Scientist: The target is a CarD-like/TRCF RNAP-interacting domain-containing protein from Eubacteriales: MFKVGEVVFCPMRGSGVVEAIEVRTMLGESREYVIIQMKDQNVLMMVPTEKIHKSGFRRMNTLEEADKVENILFKKEVDIDYSIDIKKRIKQNQEKLLSGSFMSCSEVVRDLSCMETIKTLNNMERNILSQAKRLLLDEFSNIKAISTEKAEKIINKLLEKNI

The starting design is a 93-residue minibinder: MDEDVYSNGSYVYLKVNGNTAVVYYKKNQIFVLFKPTNEKETQEIIDAVLELLEELGIDPKKKRIIIIFGEYEDIPEEAPEEFEEYFEEEEKQ

Modelled complex:
């Protein structure tokens, strides 16, 4: 169960803060809600505590997991198969982002950043890369307790060593 | 599209992968009501709703958007009054 003041992650939208856990009446019924304020948007999410397991919100990952992400971004020994059907590749990368996995998100950033150095990405893949980078920076900066600007410099430097 | 948009004057009805969101506009705020199913579908509908609002010119950085994970069997013709009441209670100093 989340706690007030805890930073949580929404797979497609990024980090938010639990502002309150309180009983409210909505649509004629009183329920306890976890009230989450999203960090980068004027978006508030109200989630019944009994439904939190269906919400997709999760806790921030650990420093150990951030170290693993750094290794993923730095070590791009994976051969990218350019013969893969582009629609299948897009679907696979979108599914990785929807999963909310920190590691999967870092793989999307690594793979599409590497591909971008070789050829022009189409609009859909550029949007996926942009979204994946935003989500990665958001969580990485929260884990490391650093600014998003500093996180971006670190991530870009790791990606440049792949190139 | 994996989404259908219907309008009934008072709200926008959005259907995504068998999940339904209802969007109300009241007092310069946007209220989104939907029924959660599972983690993946929940995140898909949240993302789809927010992207649609941006396409309609509603910038989530400027407009307050409240997304309510709820249960509904009858769709109200207007935004319920309690939506406004609770967000006024959260007003900051």
């Amino acid at each position: 169960m989340f706690k007030v003041g805890e930073v949580v992650f929404c797979p497609m939208r990024g980090s938010g803060v639990v502002e309150a856990i309180e009983v409210r009446t909505m649509l004629g019924e009183s329920r306890e809600y976890v009230i989450i304020q999203m960090k980068d948007q004027n978006v508030l999410m109200m989630v019944p505590t009994e439904k939190i397991h269906k919400s997709g919100f999760r806790r921030m990952n650990t420093l150990e997991e951030a170290d693993k992400v750094e290794n993923i971004l730095f070590k791009k020994e994976v051969d990218i198969d350019y013969s893969i059907d582009i629609k299948k590749r897009i679907k696979q990368n979108q599914e990785k982002l929807l999963s909310g996995s920190f590691m999967s998100c870092s793989e999307v950033v690594r793979d599409l950043s590497c591909m971008e150095t070789i050829k022009t990405l189409n609009n859909m893949e550029r949007n996926i890369l942009s979204q994946a980078k935003r989500l990665l920076l958001d969580e990485f900066s929260n884990i490391k307790a650093i600014s998003t600007e500093k996180a971006e410099k670190i991530i870009n430097k790791l990606l440049e060593k792949n190139i | 599209m994996d989404e259908d948009v219907y309008s009934n004057g008072s709200y926008v009805y959005l259907k995504v992968n068998g999940n339904t969101a209802v969007v109300y506009y009241k007092k310069n705020q946007i209220f989104v009501l939907f029924k959660p199913t599972n983690e993946k579908e929940t995140q898909e509908i949240i993302d789809a709703v927010l992207e649609l609002l941006e396409e309609l010119g509603i910038d989530p950085k400027k407009k307050r958007i409240i997304i309510i994970f709820g249960e509904y069997e009858d769709i109200p013709e207007e935004a319920p009054e309690e939506f406004e009441e609770y967000f006024e209670e959260e007003e900051k100093q």

Where do they meet?

Colleague: The binder's fifth strand pairs with target residues Asn42 to Met46. Its first helix lies against the target's Pro11 to Arg13, Lys54 to Gly56 and Leu98, and its second against Arg24 to Leu27. Structures and outcomes here all come from prediction, not measurement.

Scientist: So, E39P in the binder's first helix: good idea or bad idea for binding?

Colleague: Bad idea; predicted binding drops. Glu39 rests against the target's Lys54 and Gly56, whereas proline touches Ser55. Binder Gln43 and Pro60 also lose hydrogen bonds to the target, suggesting that the helix shifts.

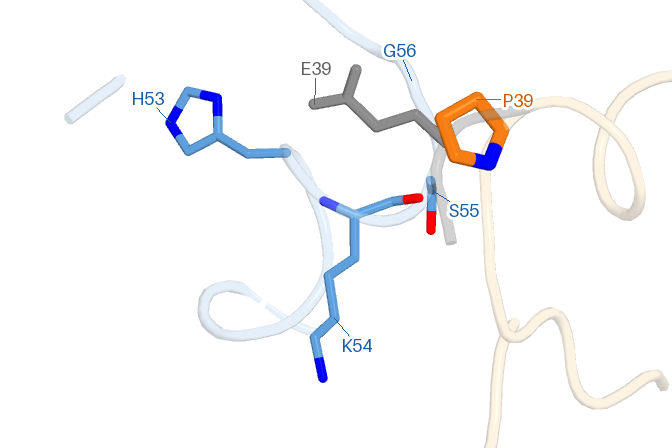
E39P beside target residues His53 to Gly56, with the old side chain gray, the new one orange and the target's residues blue. Throughout, dashed lines are the polar contacts of just the one model drawn; some don't hold up in repeat predictions, and the text doesn't count them.

Scientist: Does the E54P variant bind more tightly than the parent sequence?

Colleague: No; modelled binding is weaker. Neither residue keeps a target contact, but binder Pro60 loses its backbone hydrogen bond to target Asn42. Proline lacks the amide hydrogen a helix needs, so it probably distorts the first helix.

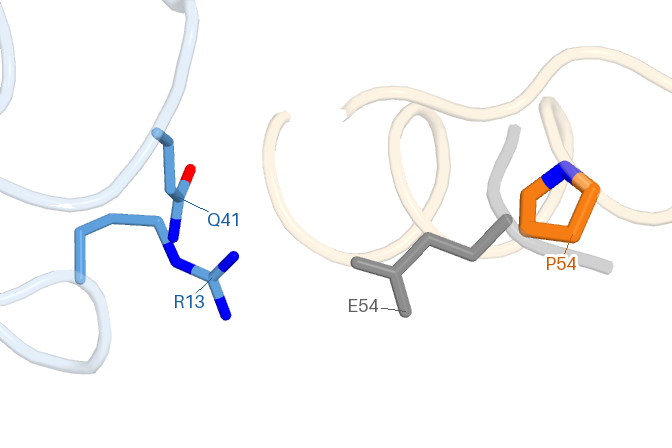
E54P with the target's Arg13 and Gln41.

Scientist: Does F87H, in the second helix, reduce affinity?

Colleague: No, predicted affinity stays about level. Phe87 lies against the target's Leu44 and Met46, and histidine gives that up. A new salt bridge from binder Glu84 to target Arg24 may compensate. We keep Phe87.

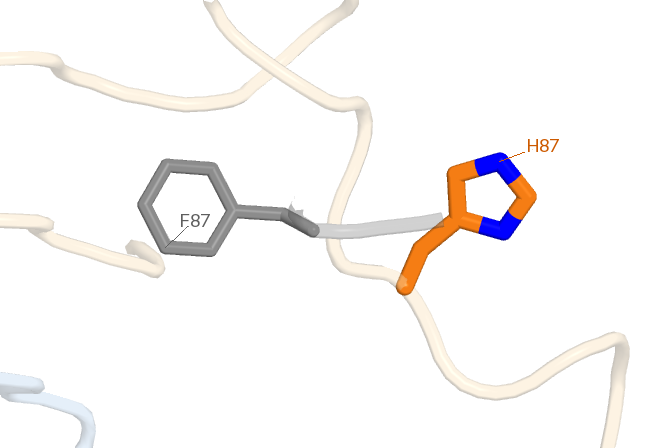
F87H, with the old binder overlaid on the new pose and no target residue near enough to draw.

Scientist: How does E44D affect the thermodynamic favourability of binding?

Colleague: It goes down in the prediction. Glu44, in the first helix, leans on target Leu98, which the shorter aspartate hardly reaches. Hydrogen bonds from binder Gln43 and Pro60 also disappear. With charge unchanged, length or aspartate's poorer fit in helices may matter.

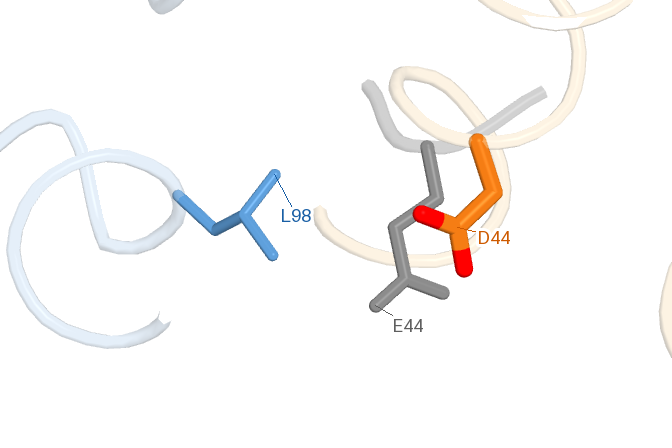
E44D with the target's Leu98.

Scientist: Is R64L, just before the fifth strand, a good idea?

Colleague: A bad one; predicted binding falls sharply. Arg64 contacts the target's Asn42 and Leu44, leucine only Asn42, and binder Pro60 again loses its hydrogen bond. A long polar side chain seems to suit this polar end of the pairing.

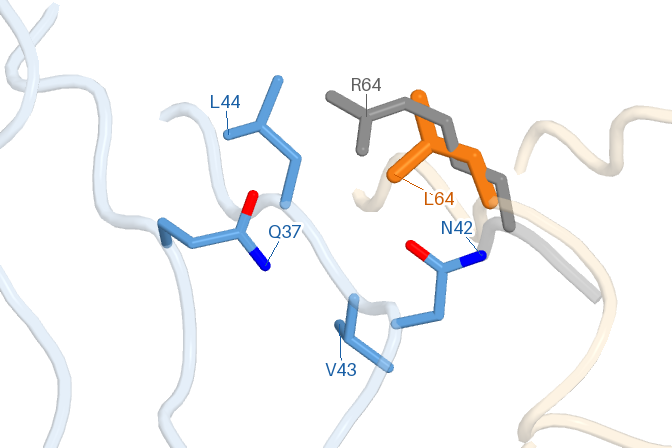
R64L with the target's Gln37, Asn42, Val43 and Leu44.

Scientist: Does Y86K give tighter binding than the parent sequence?

Colleague: No, it is predicted to be weaker. Tyr86 covers target residues Arg24 to Met26, while lysine finds no lasting contact. Binder Glu82 and Phe83 also let go of that region, so the ring probably anchors the second helix.

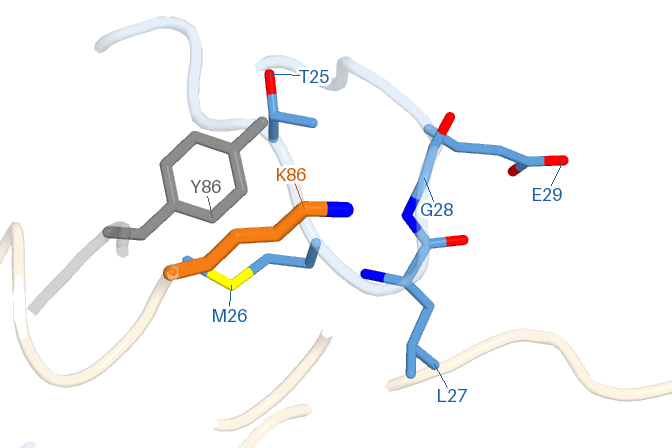
Y86K near target residues Thr25 to Glu29, with the old binder overlaid on the new pose.

Scientist: Does E71A, in the loop after the fifth strand, lower affinity?

Colleague: Yes, computed affinity drops a great deal. Glu71 forms a salt bridge with target Lys51, whereas alanine merely grazes Lys51 and Arg31. Losing an acid beside two basic residues is the likely cause.

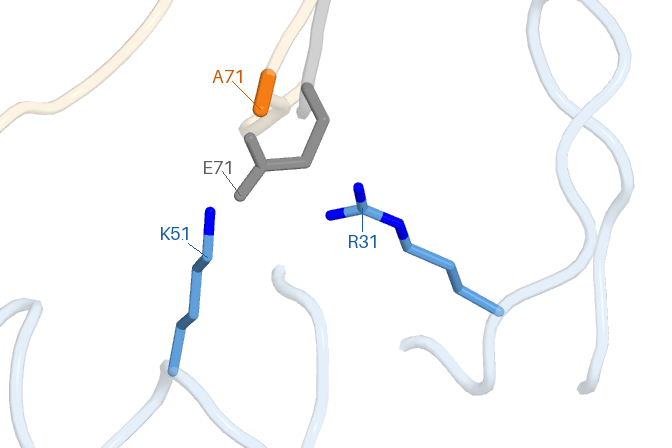
E71A with the target's Arg31 and Lys51.

Scientist: What does P76W do to the favourability of binding?

Colleague: The modelled favourability goes down. Pro76, in a loop, only brushes target Leu27, and tryptophan holds no contact. Binder Tyr86 also leaves target Arg24. The contacts explain little, though proline may help shape the loop.

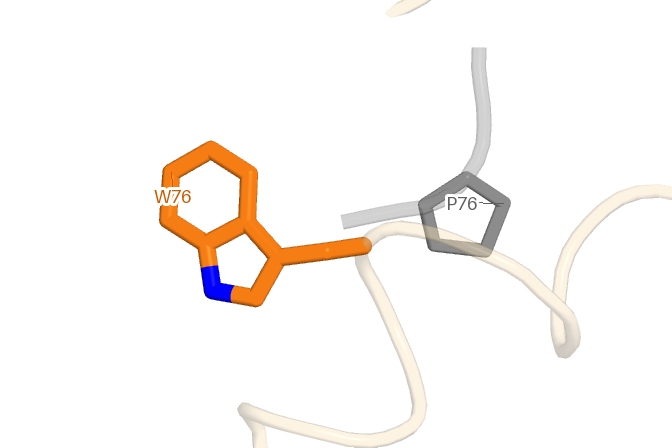
P76W, with the old binder overlaid on the new pose and no target residue near enough to draw.

Scientist: And F69W in the fifth strand, good idea or bad?

Colleague: Bad; predicted binding is far weaker. Phe69 sits against the target's Met45, Val47 and Ser55. Tryptophan keeps the backbone bond to Met46 but trades Met45 for Pro48, Lys51 and Lys54. Binder Gln43, Leu50 and Pro60 all lose contacts, so the larger ring may wedge the partners apart.

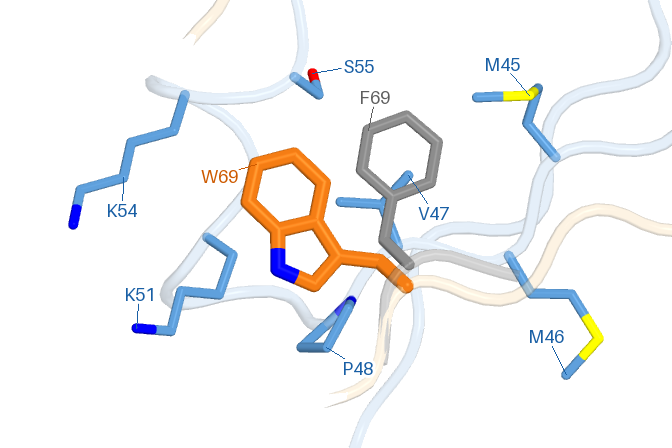
F69W with target residues Met45 to Pro48, Lys51, Lys54 and Ser55.

Scientist: Does the F69M variant bind more tightly than the parent sequence?

Colleague: Yes, it is predicted to. Methionine keeps the bond to target Met46, though of the ring's packing partners it retains only Val47. Binder Glu54 gains a salt bridge to target Arg13. A slimmer, flexible side chain may let the surfaces settle together. F69M joins the parent sequence.

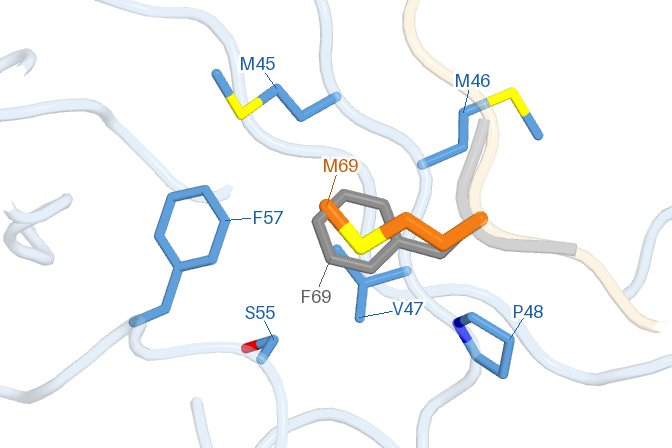
F69M with target residues Met45 to Pro48, Ser55 and Phe57.

Scientist: Does L50F, in the first helix, reduce affinity?

Colleague: No, it raises predicted affinity. Leucine touches target Arg13, and phenylalanine reaches Val43 as well. Binder Ile46 also meets Arg13, although some contacts go, including that new salt bridge. The ring plausibly fills the space between Arg13 and Val43 better. L50F is carried forward too.

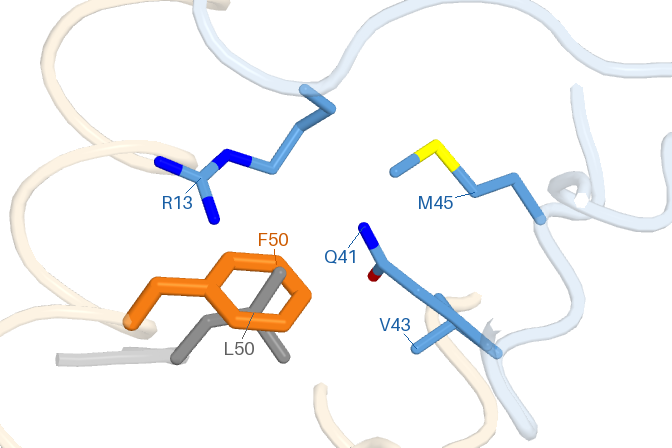
L50F with the target's Arg13, Gln41, Val43 and Met45.

Scientist: How is binding's favourability affected by E71P?

Colleague: It declines in the model. Proline rests on target Arg31 but gives up the salt bridge to Lys51, and binder Thr42 and Gln43 lose hydrogen bonds to the target's backbone. As with alanine, the missing charge probably matters.

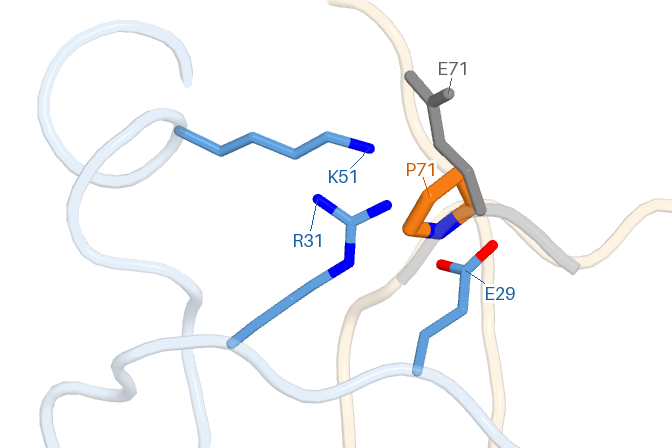
E71P with the target's Glu29, Arg31 and Lys51.

Scientist: Is A79V a good or a bad idea?

Colleague: Neither, really. Predicted binding holds steady. Neither residue at this loop position has a lasting target contact, and binder Glu71 newly touching target Arg31 makes no evident difference. Ala79 stays.

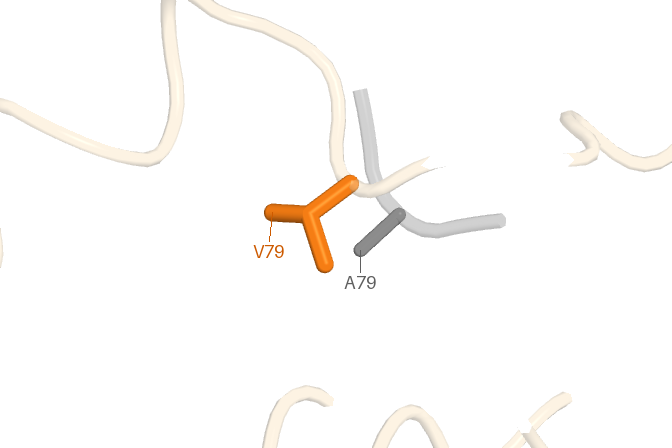
A79V, with no target residue near enough to draw.

Scientist: Does F50Y bind more tightly than the parent sequence?

Colleague: No, modelled binding is essentially unchanged. Tyrosine keeps the contact with target Arg13 and swaps Val43 for Gln41, to which it hydrogen bonds. That looks like an even trade, so Phe50 remains.

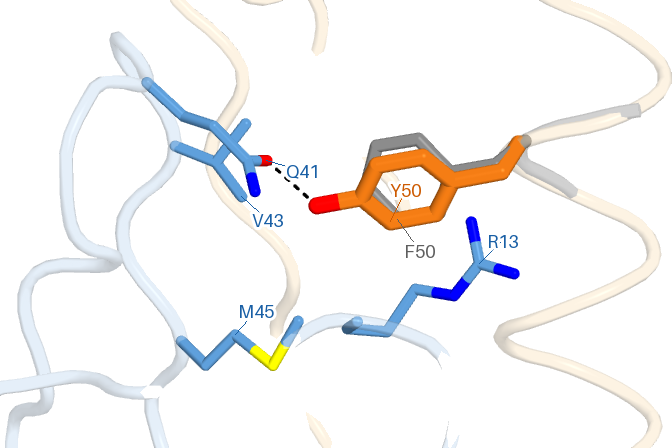
F50Y with the target's Arg13, Gln41, Val43 and Met45.

Scientist: Does Q43L, in the first helix, cost affinity?

Colleague: No, predicted affinity is much the same. Gln43 touches target Pro11 and hydrogen bonds to the Ser55 backbone. Leucine keeps Pro11 and adds Gly56, perhaps offsetting the lost bond with packing. We keep glutamine.

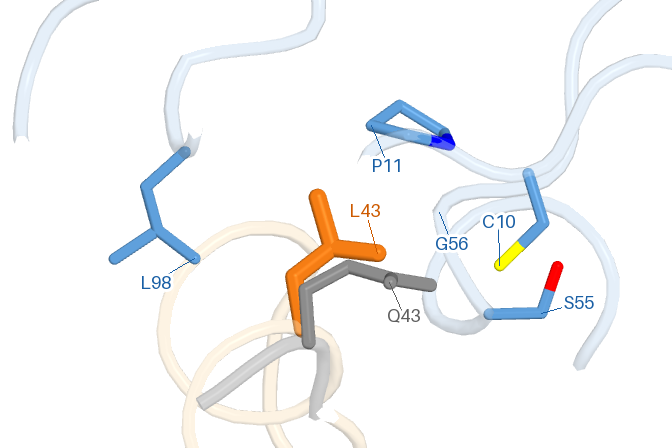
Q43L with the target's Cys10, Pro11, Ser55, Gly56 and Leu98.

Scientist: What happens to the favourability of binding with Y72E?

Colleague: It goes up, by prediction. Tyr72, in a loop, lies against target Leu27, while glutamate has no lasting contact. Binder Glu82 and Phe83 lose contacts around target Met26 and Leu27, but binder Gln43 gains packing and a hydrogen bond at target Met12, and binder Met69 reaches target Ser55. The benefit seems indirect, perhaps a slight reseating. Y72E is kept.

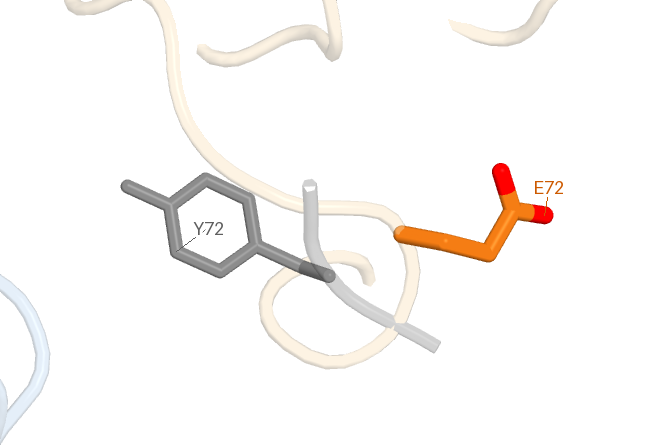
Y72E, with the old binder overlaid on the new pose and no target residue near enough to draw.

Scientist: Which design is best overall?

Colleague: The one carrying the mutations F69M, L50F and Y72E: MDEDVYSNGSYVYLKVNGNTAVVYYKKNQIFVLFKPTNEKETQEIIDAVFELLEELGIDPKKKRIIIIMGEEEDIPEEAPEEFEEYFEEEEKQ

It is predicted to bind far better than the starting design, with a confidently modelled interface.

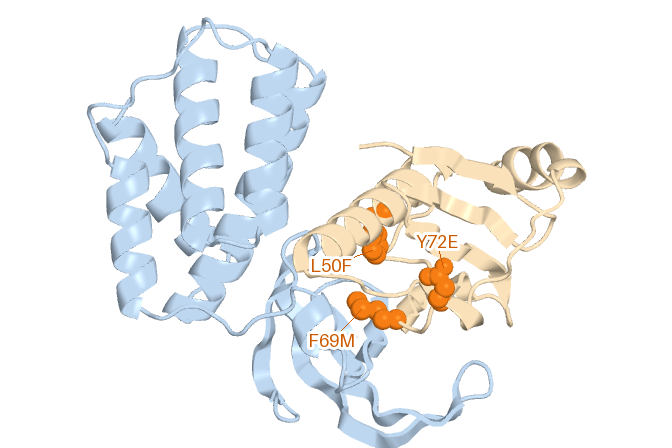
The final complex, with the target pale blue, the binder pale orange and side chains that differ from the start as orange spheres.

Scientist: So what does this target want from a binder?

Colleague: The predictions favor a strand paired with the target's Asn42 to Met46, with arginine at binder position 64 and flexible methionine at 69, against target Val47. They favor an acid at 71 for target Lys51, an aromatic ring at 50 against target Arg13, and tyrosine over lysine at 86, by target Met26. Glutamate is preferred at 39, 44 and 72, while 43, 79 and 87 tolerate the substitutions tried. They argue against proline at 39 or 54 in the first helix, tryptophan at 69 or 76, leucine at 64, a shorter side chain at 44, and removing the charge at 71.